Engineer: Which surface does this nanobody cover on its target, PTS fructose transporter subunit IIB from Eubacteriales?

The target sequence is: MKKIRILSVCGSGTISSAMISQKLAEALRAEGYEMDAVEVNNGQIQNALAAAKYDCICYASPVHGDFDIPCINAIGLLTGMDEEGVIEAVLEVAKSLQ

The starting nanobody is: QVQLVESGGSLVQPGGSLRLSCAASGRTKSIQIMGWFRQAPGKEREFVAAIRLLGGSTNYADSAKGRFTLSRDNTKNTVYLQMNSLKPDDTAVYYCAATKDLNSTTLAENYDYWGQGTQVTVSS

Co-folded model of the target and the binder:
Amino acid sequence: MKKIRILSVCGSGTISSAMISQKLAEALRAEGYEMDAVEVNNGQIQNALAAAKYDCICYASPVHGDFDIPCINAIGLLTGMDEEGVIEAVLEVAKSLQ
Amino acid sequence: QVQLVESGGSLVQPGGSLRLSCAASGRTKSIQIMGWFRQAPGKEREFVAAIRLLGGSTNYADSAKGRFTLSRDNTKNTVYLQMNSLKPDDTAVYYCAATKDLNSTTLAENYDYWGQGTQVTVSS
Repeated sequence: MKKIRILSVCGSGTISSAMISQKLAEALRAEGYEMDAVEVNNGQIQNALAAAKYDCICYASPVHGDFDIPCINAIGLLTGMDEEGVIEAVLEVAKSLQ
Repeated sequence: QVQLVESGGSLVQPGGSLRLSCAASGRTKSIQIMGWFRQAPGKEREFVAAIRLLGGSTNYADSAKGRFTLSRDNTKNTVYLQMNSLKPDDTAVYYCAATKDLNSTTLAENYDYWGQGTQVTVSS
């Protein structure tokens, strides 16, 4: 099974992070990918990036700075207003790994 | 820090063609989408076209579909906007823009970096 490693950033509420992870994992599994996700708040981003490698950052609260891996604004998964756009972007990252 | 430099703006006759370029420099690894907006006098800046650098998918405003083609040069972090069948309504300052977010968007406020603009004039 192909893997994608996601740093999931939420500034509040572990329920919000869990909902994002569940929706992404379900969509990725349907396309043959296994998701490994680590959930952090905004203050933990740089330490997490230093400690492990990730394929993208999915965030529900604004992140600052320039990153060497793609960022994906995941608020559309929480609101339900653009779930397909978020999932499509994550799948694009997953496909690039092969 | 990313710098965007546009070129190629000119005066052309209706029905003519023009190719705009935008070169990105600096910390270009952070860029995920590059695109073009335009602003005519007295109007708000509007989306024209964007390309996702990962995978190369493109998105065009309705006013650009069928006439404009966005492409890129992977080796130089440069995007091109080929504009065909130009009309007086295409007269505007054209701005290159880029964002770190991979999500496609037509909203100017979602773009992190902007060029200084290049003037395109289509004379009637």

Analyst: It covers an acidic loop, the strand that follows it, part of another strand and one face of a helix. The structures and binding effects are all predictions, and none of these nanobodies has been made or assayed. Numbering is sequential along each chain, with no antibody scheme.

The binder's CDR1 meets the target's loop around D66 and D68. CDR2 faces the target's helix, including E88 and E92, while CDR3 lies along target C71 to N73 and reaches Y59. Each trial starts from the best design so far, the template.

Engineer: What does S to M at position 30, in CDR1, do?

Analyst: It is predicted to bind worse. Methionine rests against target D66 just as serine does, but other contacts shift. Binder R27 trades its hydrogen bond to the D66 backbone for a salt bridge, and binder Y113 loses its hydrogen bond to D66. The longer side chain may disturb this polar network.

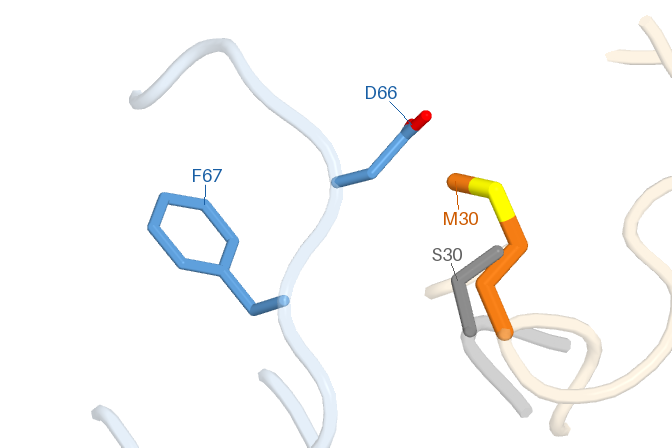
S to M at position 30 beside target D66 and F67, with the old side chain gray, the new one orange and target residues blue. Only one of the repeated predictions is pictured each time, with dashes for its possible hydrogen bonds; the text goes by what most predictions agree on, which may be fewer bonds.

Engineer: How about K to S at position 29, in CDR1, with N to E at position 103, in CDR3?

Analyst: Predicted affinity decreases sharply. In the template, K29 only grazes target F67 and D68, while N103 lies against target I72 and N73 and hydrogen bonds to the N73 backbone. The variant cannot be placed reliably on the target, so its contacts cannot tell us which mutation is responsible.

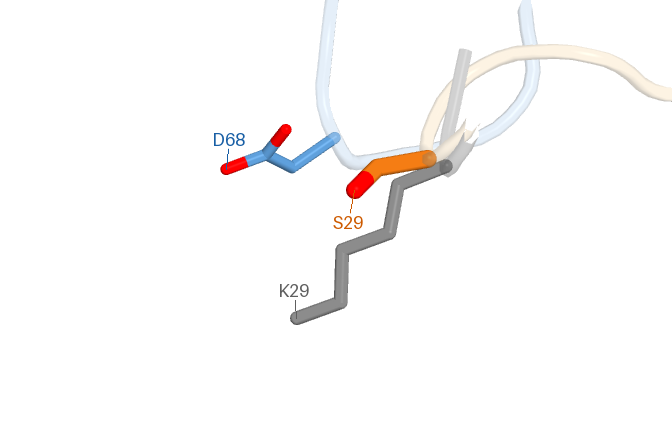
K to S at position 29 near target D68, with the variant overlaid on the template's pose.

Engineer: And R to S at position 52, in CDR2, with D to E at position 101, in CDR3?

Analyst: That pair is predicted to be very damaging, and no dependable binding arrangement emerges. Binder R52 forms salt bridges with target E88 and E92, which a short, neutral serine cannot replace. That is a plausible cause, but lengthening binder D101 could also upset its hydrogen bond to target Y59.

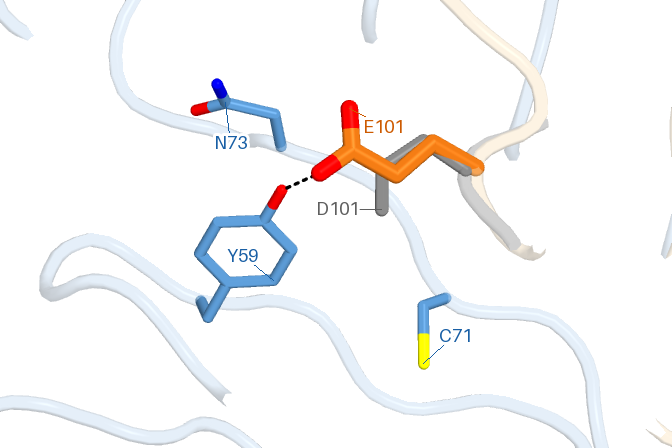
D to E at position 101, with target Y59, C71 and N73.

Engineer: What about D to V at position 101 alone?

Analyst: The modelled interaction gets stronger. Valine gives up the hydrogen bond to target Y59 but still sits against that residue, and binder K100 gains a hydrogen bond to the backbone of target G65. A small nonpolar group may suit the aromatic ring better than a carboxylate, which is costly to remove from water. V101 enters the template.

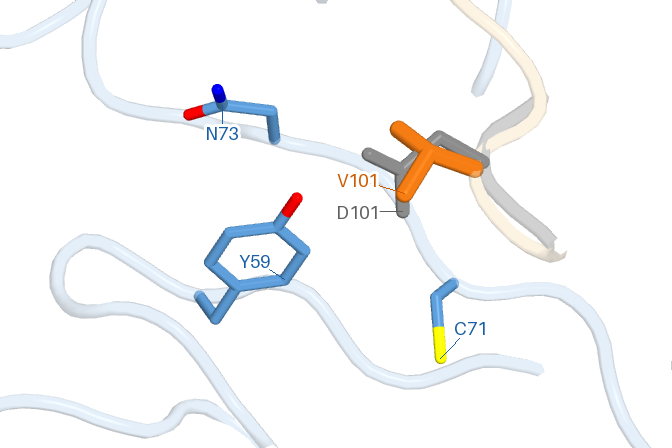
D to V at position 101, with target Y59, C71 and N73.

Engineer: Next door in CDR3, what happens with L to M at position 102?

Analyst: It is expected to hurt. Leucine touches target I72 and A89 and makes a backbone hydrogen bond with C71. Methionine keeps these and also reaches target P70, E92 and V93. However, binder R52 loses its salt bridge to target E88, and binder K100 loses a hydrogen bond to the target's V63 backbone. The extra reach seems to come at the expense of polar contacts.

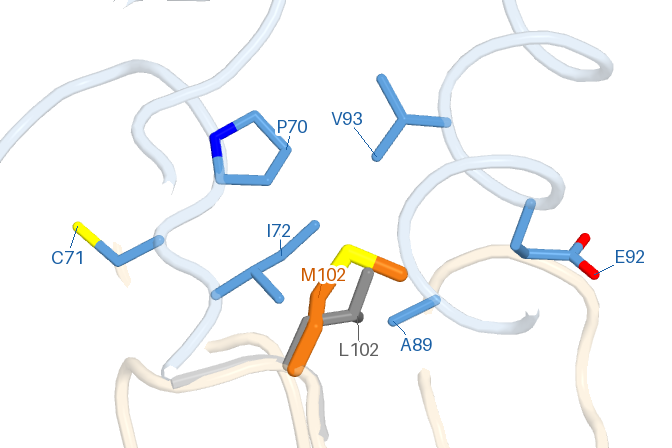
L to M at position 102 among target P70, C71, I72, A89, E92 and V93.

Engineer: Back in CDR1, how does S to K at position 30 fare?

Analyst: It is predicted to bind far worse. Serine sits against target D66, so a positive charge might look attractive, yet the lysine variant has no reliable placement. Since methionine also does poorly, I infer that this position has little room for a long side chain.

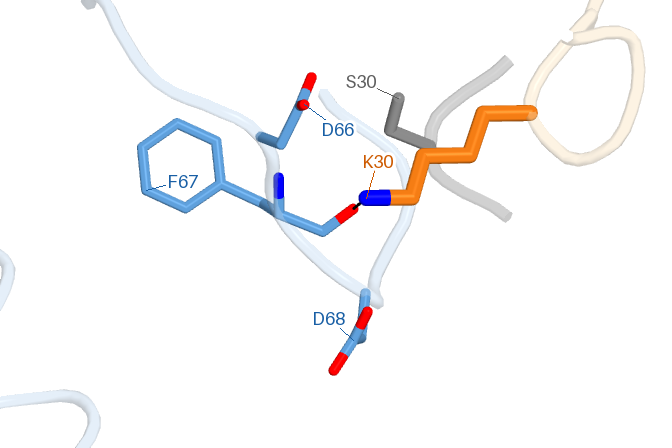
S to K at position 30, with target D66, F67 and D68.

Engineer: What does L to K at position 54, in CDR2, give?

Analyst: The modelled interaction gets much weaker. Leucine lies across E92, V93 and S96 of the target's helix, whereas lysine touches only S96. Binder R52 loses its salt bridge to target E88, and binder R27 loses its bonds to target D68 and the D66 backbone. Losses that widespread suggest a shift in how the whole nanobody sits.

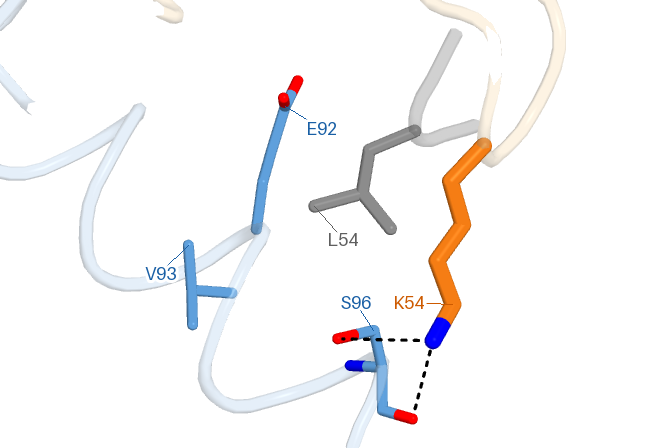
L to K at position 54, with target E92, V93 and S96.

Engineer: Take two CDR1 mutations together, K to T at position 29 and Q to F at position 32.

Analyst: Predicted affinity increases. Where lysine leans on target D68, threonine hydrogen bonds to it. Glutamine touches only target P70, while phenylalanine spreads over D68, I69 and P70, as a flat ring can. In CDR2, the G55 backbone gains a hydrogen bond to target E92, and L54 loses contact with E92. Either mutation or both could supply the benefit, and both join the template.

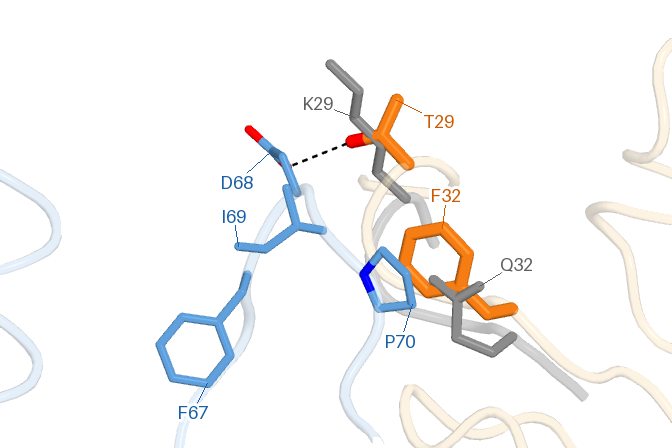
Q to F at position 32 and K to T at position 29, with target F67, D68, I69 and P70.

Engineer: And I to V at position 33, also in CDR1?

Analyst: It is predicted to be advantageous, so V33 is carried forward. Neither residue makes lasting contact with the target. Binder R52 gains contact with target A89, and binder L102 exchanges A89 for P70. Binder L54 and N103 lose touch with target V93 and I72, respectively. The effect is presumably indirect, and these contacts do not clearly explain it.

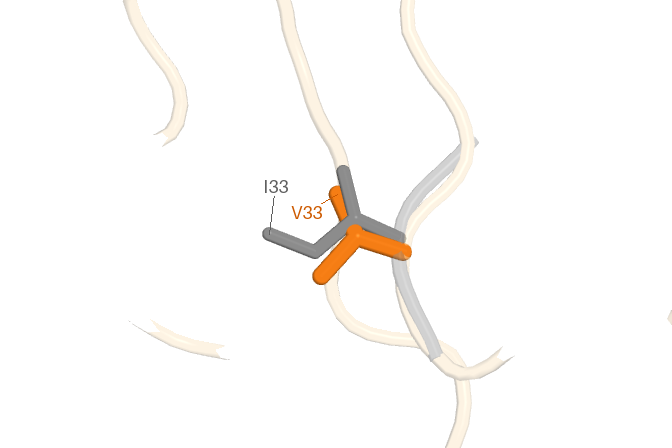
I to V at position 33, with no target residue near enough to be drawn.

Engineer: What about F to W at position 32 with K to Y at position 100, in CDR3?

Analyst: This variant is predicted to bind worse. Tryptophan keeps target I69 and P70 but loses D68. Lysine hydrogen bonds to the backbones of target V63, G65 and C71, and of those bonds tyrosine retains only the one to V63. Binder Y113 also loses its bond to target D66. Binder L54 regains contact with the helix, apparently without compensating. This trial cannot separate the two mutations.

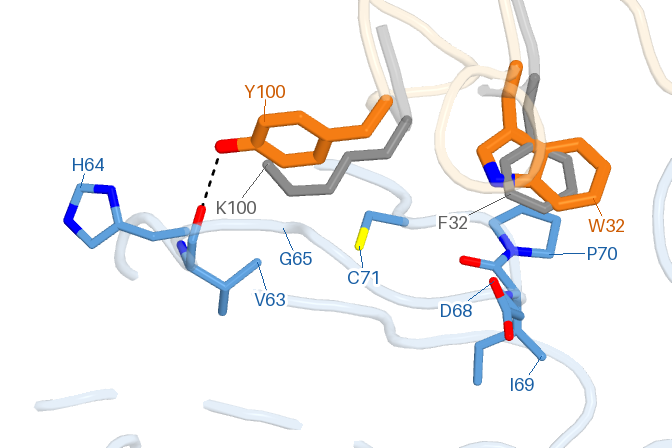
K to Y at position 100 and F to W at position 32, with target residues including V63, G65, D68, P70 and C71.

Engineer: How does S to G at position 104, in CDR3, compare?

Analyst: It is predicted to be tolerated, with binding about unchanged. Neither residue holds a steady contact with the target, which may be why the side chain matters little. Binder L54 picks up target P70, while binder G55 loses its bond to target E92. The template keeps serine.

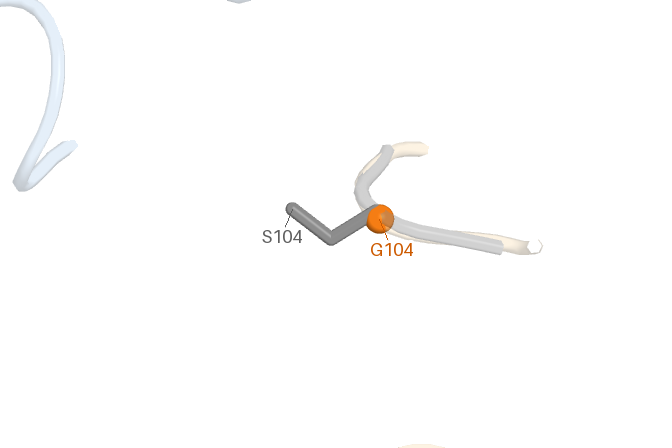
S to G at position 104, with no target residue close enough to show.

Engineer: And N to Y at position 103?

Analyst: It is expected to hurt badly. Asparagine rests on target N73 and hydrogen bonds to its backbone. Tyrosine has a backbone bond to N73, hydrogen bonds to target D82 and touches D82, G85 and V86. Those contacts do not explain the drop, though the bulky ring may fit poorly beside the strand.

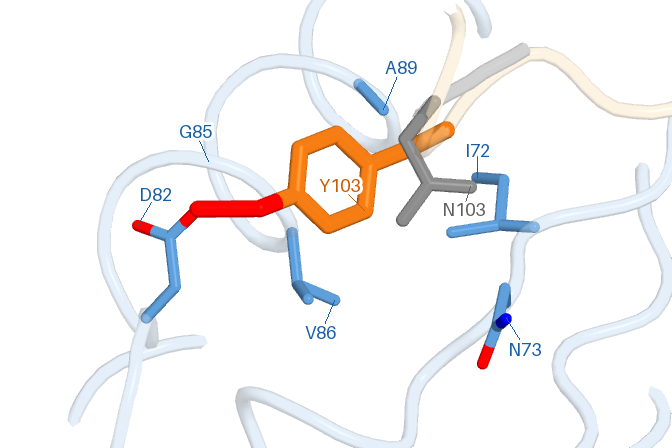
N to Y at position 103, with target I72, N73, D82, G85, V86 and A89.

Engineer: What does K to Y at position 100 do by itself?

Analyst: Predicted affinity decreases. Tyrosine keeps the bonds to the target's V63 and C71 backbones, but loses the bond to G65 and the contact with F67. Binder R27 gains a bond to the target's D66 backbone, and binder L54 touches target P70. Lysine's flexible chain and charged tip probably suit the loop's backbone carbonyls better. So tyrosine is unfavorable even without W32, whose own effect remains unknown.

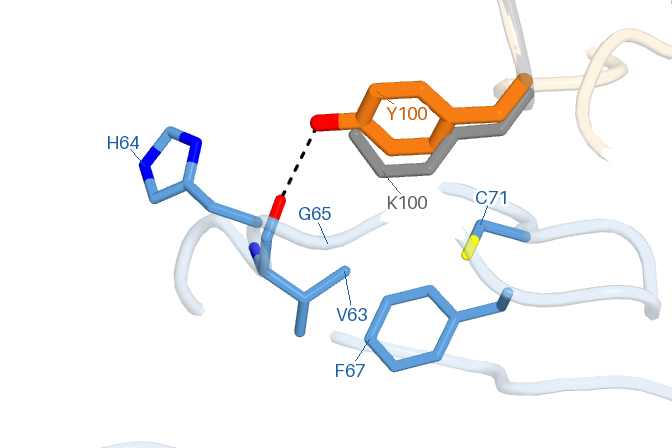
K to Y at position 100, with target V63, H64, G65, F67 and C71.

Engineer: How about T to S at position 29 with V to S at position 101?

Analyst: The modelled interaction gets weaker. S29 preserves the hydrogen bond to target D68. S101 replaces valine's packing against target Y59 with a hydrogen bond, and binder K100 loses its bond to target G65. That resembles the arrangement with aspartate and suggests a nonpolar preference at 101, although the lost methyl group at 29 could contribute.

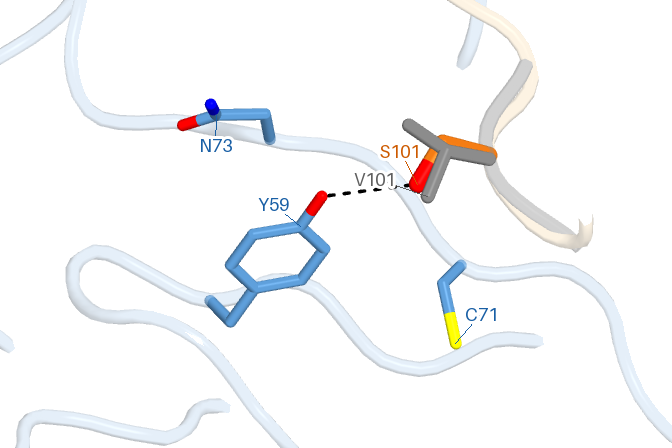
V to S at position 101, with target Y59, C71 and N73.

Engineer: What follows from F to L at position 32 with L to R at position 54?

Analyst: The pair is predicted to be highly damaging, and the variant has no trustworthy bound position. It removes the ring covering target D68, I69 and P70, and puts a charge where leucine just brushes target P70 and S96. The lysine trial at 54 makes arginine a suspect, but either mutation could be responsible.

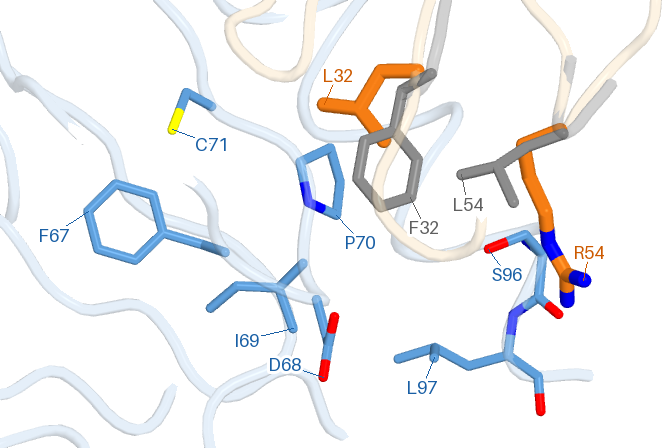
F to L at position 32 and L to R at position 54, overlaid on the template's pose, with target residues including D68, I69, P70 and S96.

Engineer: And K to V at position 100?

Analyst: It is predicted to bind worse. Valine keeps the backbone bond with target C71 and touches P70 and C71, but it has no side-chain donor for target V63 and G65. Binder S30, L54 and N103 gain contacts with target F67, V93 and I72, respectively. As with tyrosine, gains elsewhere seem unable to replace lysine's hold on the loop.

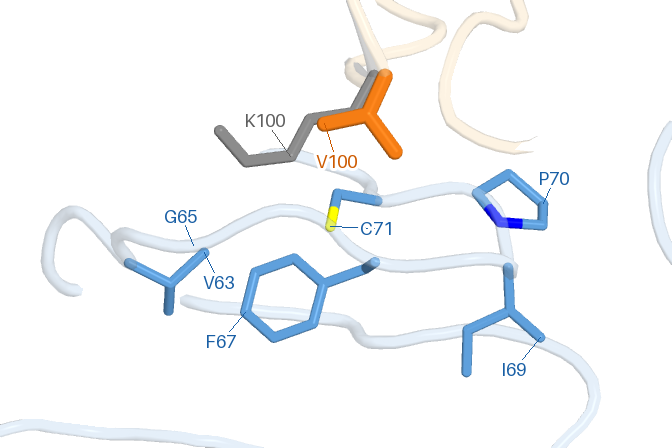
K to V at position 100, with target V63, G65, F67, I69, P70 and C71.

Engineer: Which design comes out best overall?

Analyst: The template carrying K to T at position 29, Q to F at position 32, I to V at position 33 and D to V at position 101. It is predicted to bind far better than the start, and its interface is modelled with confidence.

Its sequence is: QVQLVESGGSLVQPGGSLRLSCAASGRTTSIFVMGWFRQAPGKEREFVAAIRLLGGSTNYADSAKGRFTLSRDNTKNTVYLQMNSLKPDDTAVYYCAATKVLNSTTLAENYDYWGQGTQVTVSS

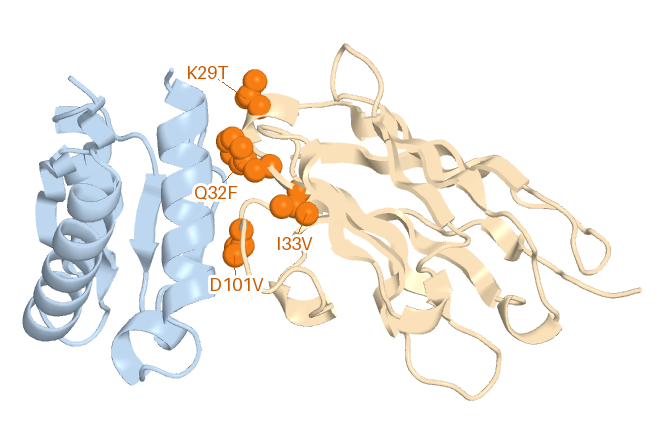
The whole final complex, with the target pale blue, the binder pale orange and the side chains that differ from the start as orange spheres.

Engineer: So what does this target want from a binder?

Analyst: At the target's acidic loop, the predictions favor polar partners: binder R27 and T29 for D68, and Y113 and the Q1 backbone for D66. They favor a small residue at binder position 30 and valine over isoleucine at 33. Phenylalanine at 32 covers target D68 to P70, though its benefit is seen only together with T29.

Along the target's strand, they favor backbone hydrogen bonds from binder positions 100, 102 and 103. The preferred side chains are lysine at 100 to reach target V63 and G65, nonpolar valine at 101 against target Y59, leucine at 102 and compact asparagine at 103. At the helix, the best design keeps binder R52 paired with target E88 and E92, with the G55 backbone also bonding to E92.

The predictions argue against long side chains at 30, positive charge at 54, tyrosine or valine at 100, methionine at 102 and a bulky ring at 103. Added contacts alone are a poor guide to predicted affinity here, especially when existing polar bonds are lost.